# Mutating a nanobody against a bacterial DUF7689 domain

The site considered here, on a bacterial DUF7689 domain-containing protein, poses a mixed chemical problem. It offers leucines, isoleucines and aromatic rings, which a binder can shield from water, alongside acidic side chains and an arginine, which are costly to bury without a partner. All structures and effects on binding described below are computed by a predictive model, and none is measured.

Target sequence: MREIIEQLFPRLRESGFEITSPPDPTYNCVAWAAGDITRWWWPAESPFSYWPAEVRRDESVASFLEAFATIGYEITDSGDVETTFEKVAVFASSDGIPTHVARQLIDGTWTSKLGRLEDIGHTVVNGVSGSEYGNAVLFLKRRILTTA

Starting binder, a nanobody of 125 residues: QVQLVESGGGVVQTGDSLMLSCTVSGHTLSLNRMGWFRQTPRKQREFVAAIRWSNGSEIYGNSVKGRFTVSRDNAKNMVYLRMNSLKPEDTAVYFCAVSRNRFELAVLPEDYGYWGQGTQVTVSS

Computed backbone of the complex, before any changes:
Amino acid sequence: MREIIEQLFPRLRESGFEITSPPDPTYNCVAWAAGDITRWWWPAESPFSYWPAEVRRDESVASFLEAFATIGYEITDSGDVETTFEKVAVFASSDGIPTHVARQLIDGTWTSKLGRLEDIGHTVVNGVSGSEYGNAVLFLKRRILTTA
Amino acid sequence: QVQLVESGGGVVQTGDSLMLSCTVSGHTLSLNRMGWFRQTPRKQREFVAAIRWSNGSEIYGNSVKGRFTVSRDNAKNMVYLRMNSLKPEDTAVYFCAVSRNRFELAVLPEDYGYWGQGTQVTVSS
Repeated sequence: MREIIEQLFPRLRESGFEITSPPDPTYNCVAWAAGDITRWWWPAESPFSYWPAEVRRDESVASFLEAFATIGYEITDSGDVETTFEKVAVFASSDGIPTHVARQLIDGTWTSKLGRLEDIGHTVVNGVSGSEYGNAVLFLKRRILTTA
Repeated sequence: QVQLVESGGGVVQTGDSLMLSCTVSGHTLSLNRMGWFRQTPRKQREFVAAIRWSNGSEIYGNSVKGRFTVSRDNAKNMVYLRMNSLKPEDTAVYFCAVSRNRFELAVLPEDYGYWGQGTQVTVSS
């Protein structure tokens, strides 16, 4: 599987990544970024995928922003680490159609669910950039809730 | 409505080469991935190779990388699988498929919505 992932995402070979789960068809990249491993999140695949009921079901970056706003995310300028915040990055193809969402970890590295394949940890956000996902076009952040 | 027809299967000897063809009709291919899978009795379909129609980007399964080449001919609506250095382990029914949509990474059978009937390849020792 590692070699297939490197073929899909050539930048990962140089920038570094680690496989962090088995393959799992139950959840996708958007679900994983939202902290949900129980279902698939996508706006256009109703009734078979989840999208927040108050958000329009279209395949737009605006819809992705609105969906993540329902769980406390707001726009931020970059993927740079900000203490006490967690971030996600929304990817889109050159025609502006959203393709993927990656989630930032506390140490400033990133995690991505690769469709029905594995979760990975990757050193830099643009490690998954390229022909499959295009580029990160929107960064969102929310405050990390600290529990006792 | 998408229709896929594989051809080119047959019986060959270990070390031989063979080329499979897949004719695709009734589909807008600009954003989709075309894949080759293979299946032996009592096993799940195994990913062999795939190519993105729009830009020709290729992906290979670990067991065939370096030996097999996937290619496309946009003008003829055809996808090919050139299989070199064939081994008995390559014996299977080979299927051509089209991915369900552009968002699929298209390396799993579940990522594909349209399938051909398959063509048998048998590699003798």

Residues are numbered sequentially along each chain, not by an antibody convention, and every mutation is in the binder.

In the starting model, CDR3 supplies most of the nonpolar contact. Binder L105 sits among target L8, F9, L114, E132 and Y133, V107 lies against target I4 and L117, and L108 against target R116 and L117. Binder R33 and R52 form salt bridges with target E132, and D111 forms one with target R116. Binder I59, Y60 and K65 meet the helix carrying target Q7.

## N101R

According to the prediction, the N101R variant binds the target better than the starting design. In CDR3, N101 only grazes target E45, whereas arginine reaches it, rests against it and forms a salt bridge. This new pairing plausibly outweighs the approach to the positive target R116. Elsewhere, binder S57 gains a hydrogen bond to target E132, F103 trades target W42 and E59 for S93, and K65 loses its salt bridge to target E3. N101R is carried forward.

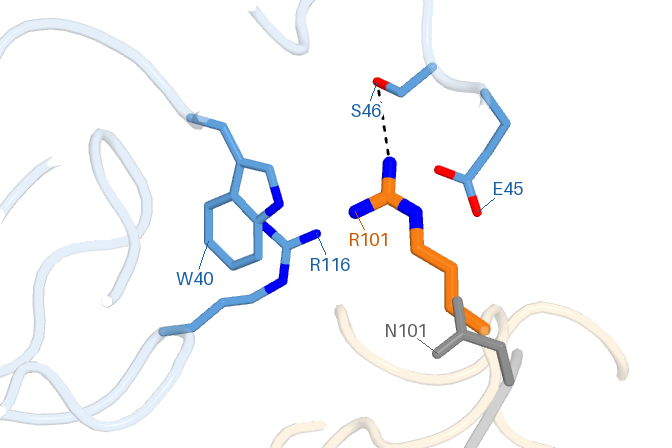
N101R with target W40, E45, S46 and R116, showing the old side chain in gray, the new one in orange and target residues in blue. Throughout, dashed lines are the polar contacts of just the one model drawn; only those that persist from model to model count as bonds in the text.

## R33K and S57V

Consider R33K with S57V, a pair that is predicted to improve binding over the best design so far. In CDR1, lysine keeps the salt bridge to target E132 with a smaller charged group. In CDR2, valine gives up the serine's hydrogen bonds to target S131 and E132 and simply leans on S131. Either the slimmer cation or the added nonpolar surface could be responsible, and both mutations are kept.

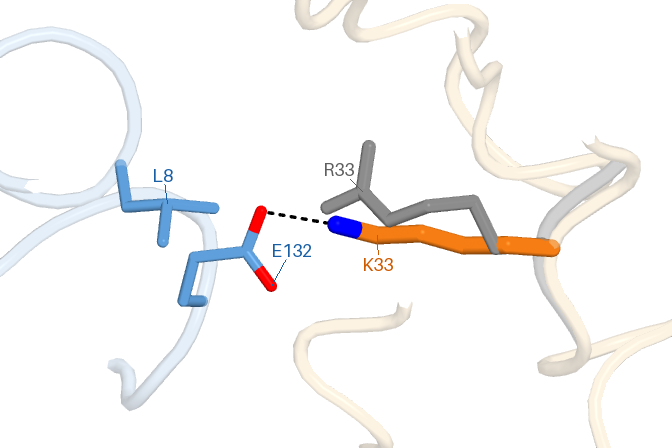
R33K with target L8 and E132.

## R52Y

With R52Y in place, the modelled binder appears to underperform the best design so far. Tyrosine at this CDR2 position lies against target S131 and E132 and hydrogen-bonds to E132, but the arginine's salt bridge there is gone, as is that between binder R102 and target E59. A flexible cation may suit this acidic neighborhood better than a rigid, neutral ring. R52 stays.

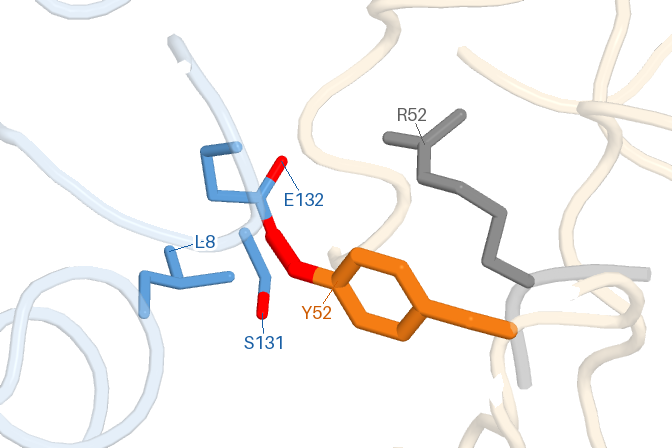
R52Y with target L8, S131 and E132.

## K33R and V107F

After K33R and V107F, the binder is expected to show a large loss in affinity relative to the best design so far. Beforehand, K33 pairs with target E132 and V107, in CDR3, fits against target I4 and L117. Afterwards the model cannot place the binder reliably, so no new contacts can be described. Phenylalanine may be too bulky for the valine's space, but the returning arginine could also contribute. Neither mutation is kept.

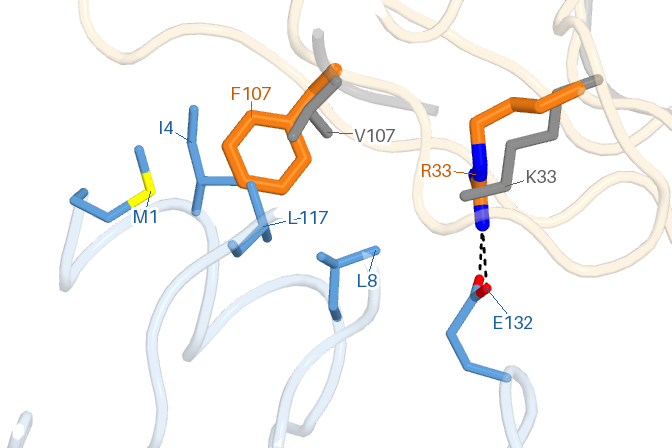
V107F and K33R with target M1, I4, L8, L117 and E132.

## K33R and M34V

It seems from the prediction that K33R with M34V, when placed in the best design so far, is strongly unfavorable to binding. The contacts do not explain this: R33 still pairs with target E132, neither methionine nor valine at 34 holds a contact, and binder R101 even gains packing against target W40 and E45. Position 34 usually points into a nanobody's core, so valine might unsettle CDR1. K33R is shared with the preceding design, which makes it suspect without isolating it. The pair is discarded.

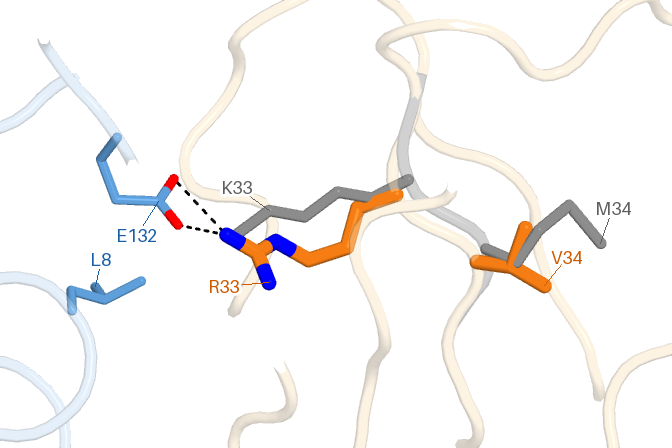
K33R and M34V with target L8 and E132.

## L31R

For L31R, predicted binding is likely equal to that of the best design so far. Leucine at this CDR1 position just brushes target I97, while arginine forms a salt bridge with target D95. An ion pair at the rim of an interface may barely repay the cost of displacing water. The mutation is not adopted here.

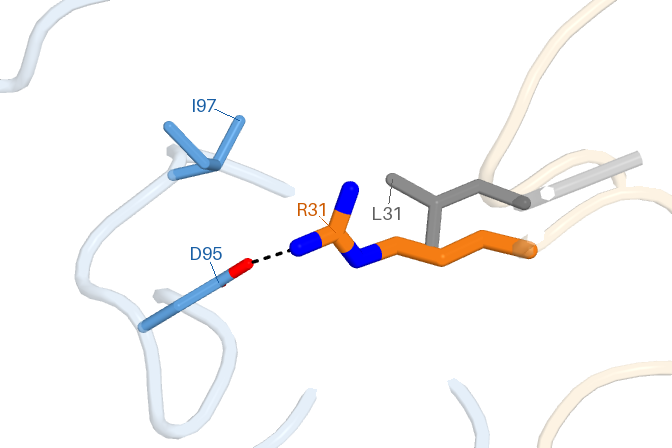
L31R with target D95 and I97.

## M34I

According to the prediction, the M34I variant binds essentially no differently from the best design so far. Neither side chain makes a lasting contact with the target. A branched hydrophobic residue thus seems acceptable here, although this does not clear the smaller valine. M34 is retained.

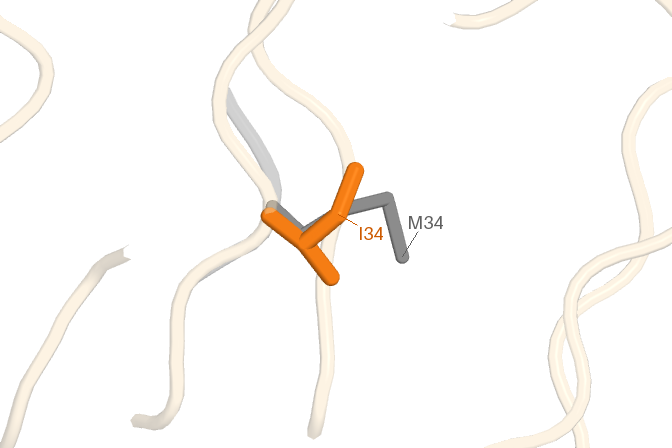
M34I, with no target residue close enough to be drawn.

## L31T

Consider L31T, which in the model tends to leave binding alone. Threonine gives up the leucine's marginal contact with target I97, and binder R102 also stops leaning on that residue. These peripheral contacts apparently contribute little, and the best design so far is unchanged.

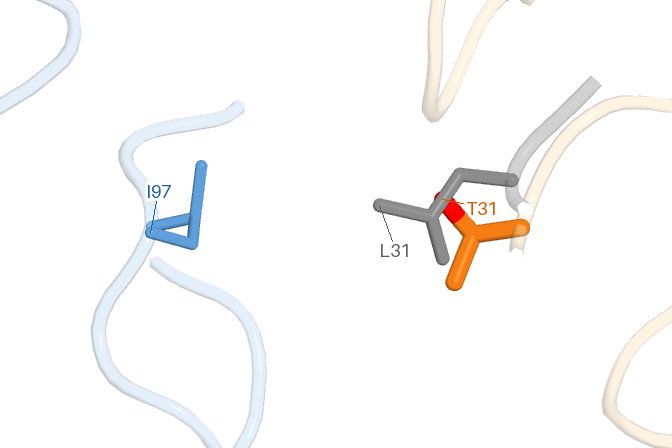
L31T with target I97.

## R102S and L108F

With R102S and L108F in place, the binder is predicted to underperform the best design so far. Both lie in CDR3. Serine loses the arginine's salt bridge to target E59 and its packing on I97. Phenylalanine keeps the leucine's contacts with target R116 and L117 and adds M1, but binder E104 loses its salt bridge to R116. The cost could come from shortening one side chain or enlarging the other, and neither mutation is kept.

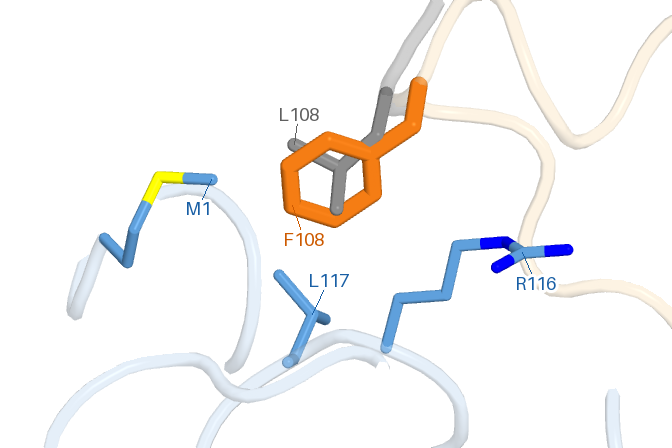
L108F with target M1, R116 and L117.

## R102Q

After R102Q, the binder is expected to show about the same affinity as the best design so far. Glutamine has no salt bridge to target E59 and only skims I97, so that ion pair looks dispensable. This shifts suspicion in the preceding design toward L108F, although serine may be tolerated less well than glutamine. R102 stays.

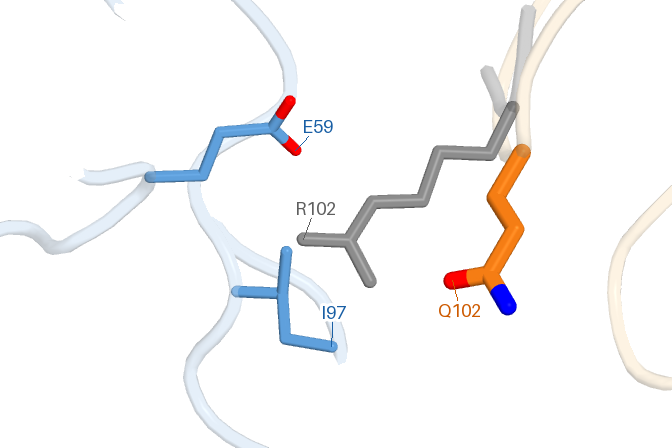
R102Q with target E59 and I97.

## R100I

It seems that R100I, when placed in the best design so far, is inconsequential for predicted binding. It removes a CDR3 positive charge lying near target R116, and isoleucine makes no stable contact of its own. Binder F103 gains target W40 and W42 but loses I97, while R102 lets go of both E59 and I97. Any relief from repulsion may be small or offset by this rearrangement. The mutation is not kept.

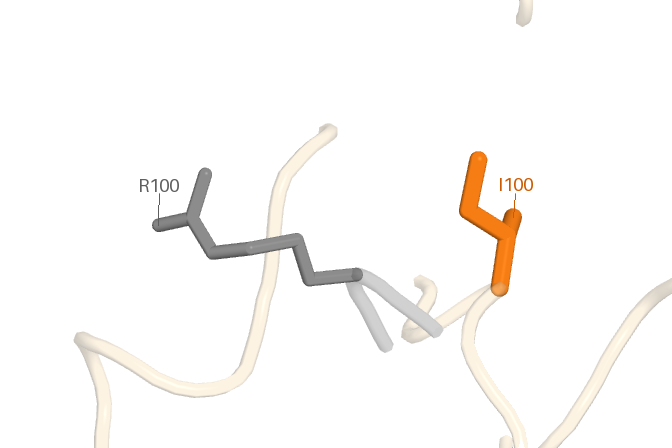
R100I, with the old binder laid onto the new pose and no target residue close enough to be drawn.

## L31F and R100P

For L31F with R100P, computed binding is likely on a par with the best design so far. Neither new side chain engages the target steadily, and binder R102 loses its salt bridge to target E59. Once more, removing the like charge near target R116 brings no evident reward. Both positions appear permissive, and neither mutation is carried forward.

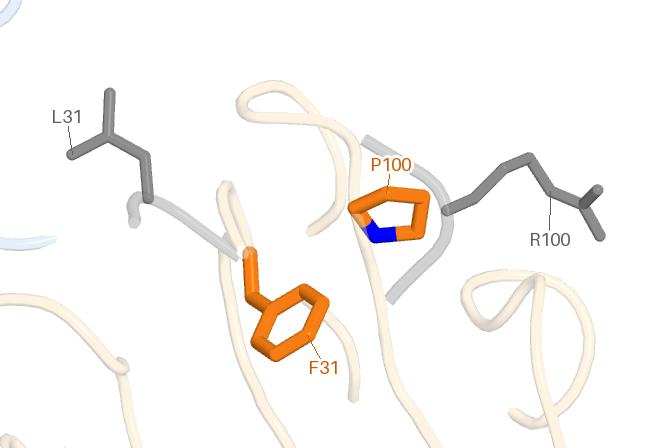
R100P and L31F, with the old binder laid onto the new pose and no target residue close enough to be drawn.

## L31R, S54D and E58V

According to the prediction, the variant with L31R, S54D and E58V binds the target better than the best design so far. R31 again pairs with target D95. In CDR2, position 54 has no persistent contact and position 58 only grazes target Q7, both before and after mutation. Their neighbors change, however: binder N55 hydrogen-bonds to target S131, and R52 exchanges its salt bridge to E132 for a hydrogen bond to the S131 backbone. That salt bridge is therefore not essential in itself.

Since L31R alone makes no clear difference, the gain probably needs one or both CDR2 mutations, perhaps through a better-seated loop. All three are carried forward.

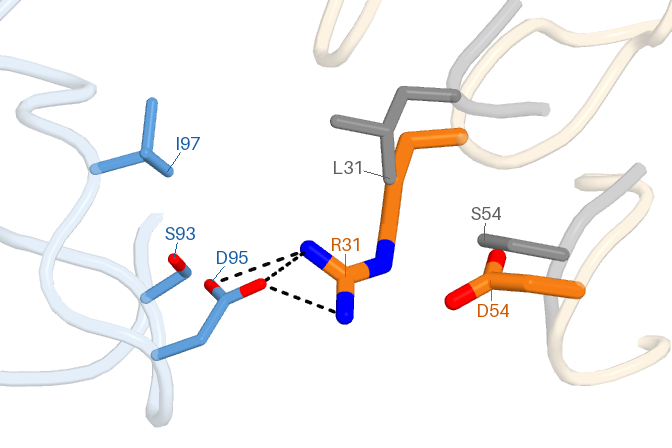
L31R and S54D with target S93, D95 and I97.

## K33Y and V57N

Consider K33Y with V57N, which is predicted to worsen binding greatly. Tyrosine lies against target E132 and hydrogen-bonds to it, but cannot replace the lysine's charge. Asparagine turns a faint contact with target S131 into a hydrogen bond, while binder N55 loses its own bond there. Binder R31 also parts from target D95, and K65 from Q7. Leaving E132 without its remaining salt bridge is a plausible cause, though V57N may share the blame. The best design so far stands.

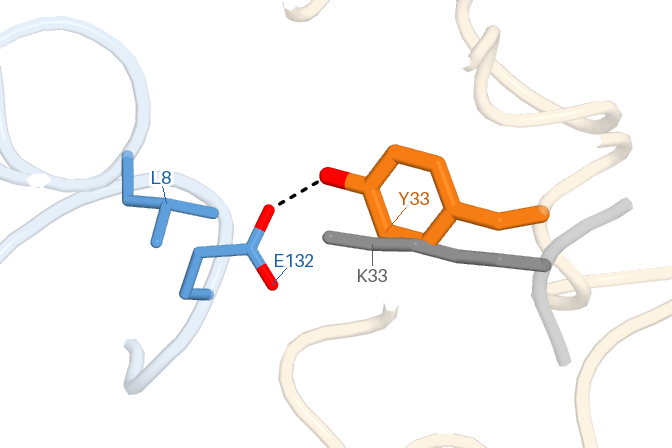
K33Y with target L8 and E132.

## R102K, F103D and L105T

With R102K, F103D and L105T in place, the modelled binder appears to fall far short of the best design so far. In this stretch of CDR3, K102 loses target E59 and I97. D103 scarcely reaches target T99, where phenylalanine covered S93, I97 and T99. T105 touches target L8 and L117 but abandons F9, L114, E132 and Y133. Binder R101 also loses its salt bridge to target E45. Given that R102Q is tolerated, the lost hydrophobic packing at 103 and 105 is the likelier cause. None of the mutations is kept.

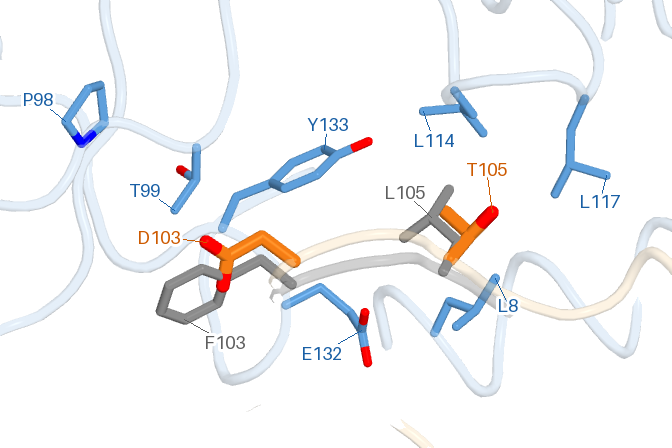
L105T and F103D with target L8, T99, L114, L117, E132 and Y133.

## F103Y

After F103Y, the binder is expected to be level in affinity with the best design so far. The ring keeps its packing against target S93, I97 and T99, and tyrosine adds hydrogen bonds to S93 and D95. These may merely replace bonds to water, leaving the ring as the useful part. F103 stays.

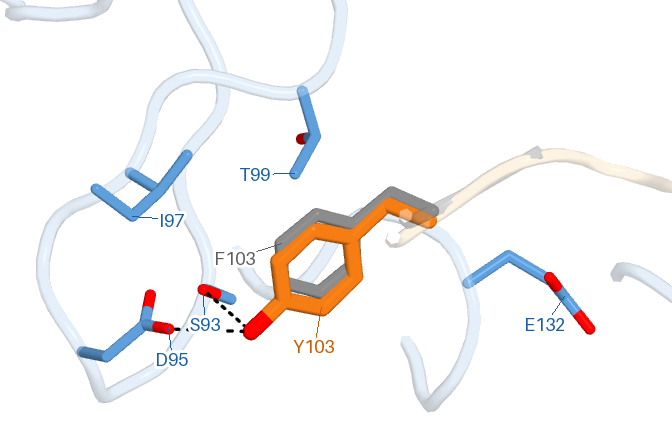
F103Y with target S93, D95, I97, T99 and E132.

## F103R

It seems from the model that F103R, when placed in the best design so far, is unfavorable to binding. Arginine touches target T99 but loses S93 and I97, and it forms no salt bridge despite the acidic residues nearby. Together with the tyrosine result, this suggests that the position needs a ring more than a charge. F103 is retained.

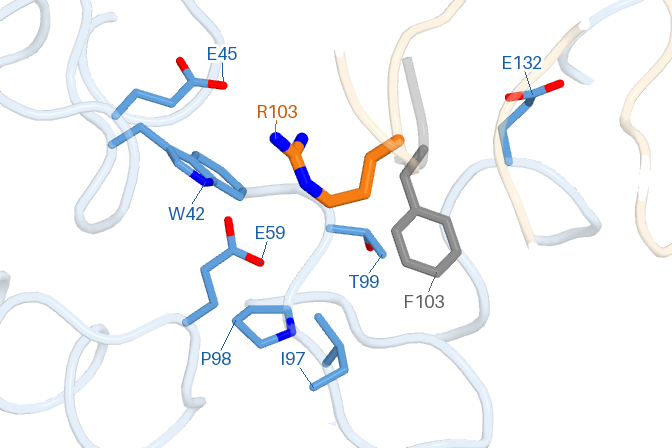
F103R with target W42, E45, E59, I97, T99 and E132.

## What this target wants from a binder

The best design overall carries L31R, R33K, S54D, S57V, E58V and N101R. It is predicted to bind far better than the starting design, and its interface is modelled with confidence.

Final sequence: QVQLVESGGGVVQTGDSLMLSCTVSGHTLSRNKMGWFRQTPRKQREFVAAIRWDNGVVIYGNSVKGRFTVSRDNAKNMVYLRMNSLKPEDTAVYFCAVSRRRFELAVLPEDYGYWGQGTQVTVSS

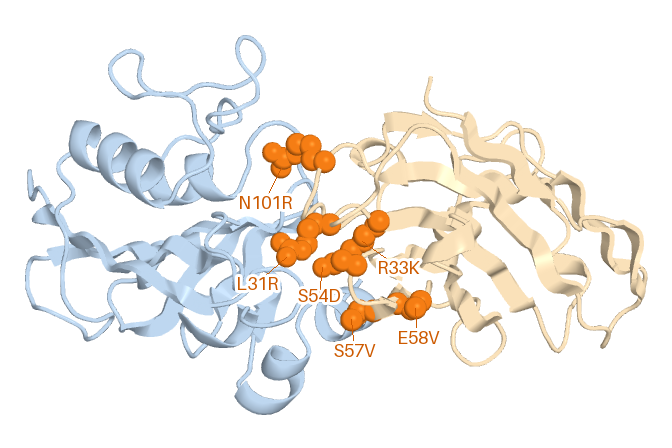
The whole final complex, with the target in pale blue, the binder in pale orange and the side chains that differ from the start as orange spheres.

The predictions favor a hydrophobic CDR3, with an aromatic ring at binder position 103 over target S93, I97 and T99, and leucine at 105 among target L8, F9, L114 and Y133. Binder V107 and L108 cover the patch around target L117. Designs that make 105 polar or put phenylalanine at 107 or 108 fare worse, although each carries other mutations too.

Around this core, the predictions favor arginine at binder position 101 for target E45, the clearest single gain, and lysine at 33 for target E132. Binder R52 and N55 hydrogen-bond to target S131, in a CDR2 that carries D54, V57 and V58. Binder E104 and D111 pair with target R116, and I59, Y60 and K65 hold target Q7, though none of these five is tested by mutation. Positions 31, 100 and 102 appear more forgiving.

The predictions argue against a charged residue at 103, tyrosine at 52 and, less certainly, replacing K33. They also caution against judging a mutation by its new bonds alone, since an added hydrogen bond or peripheral salt bridge often brings no computed gain at this site.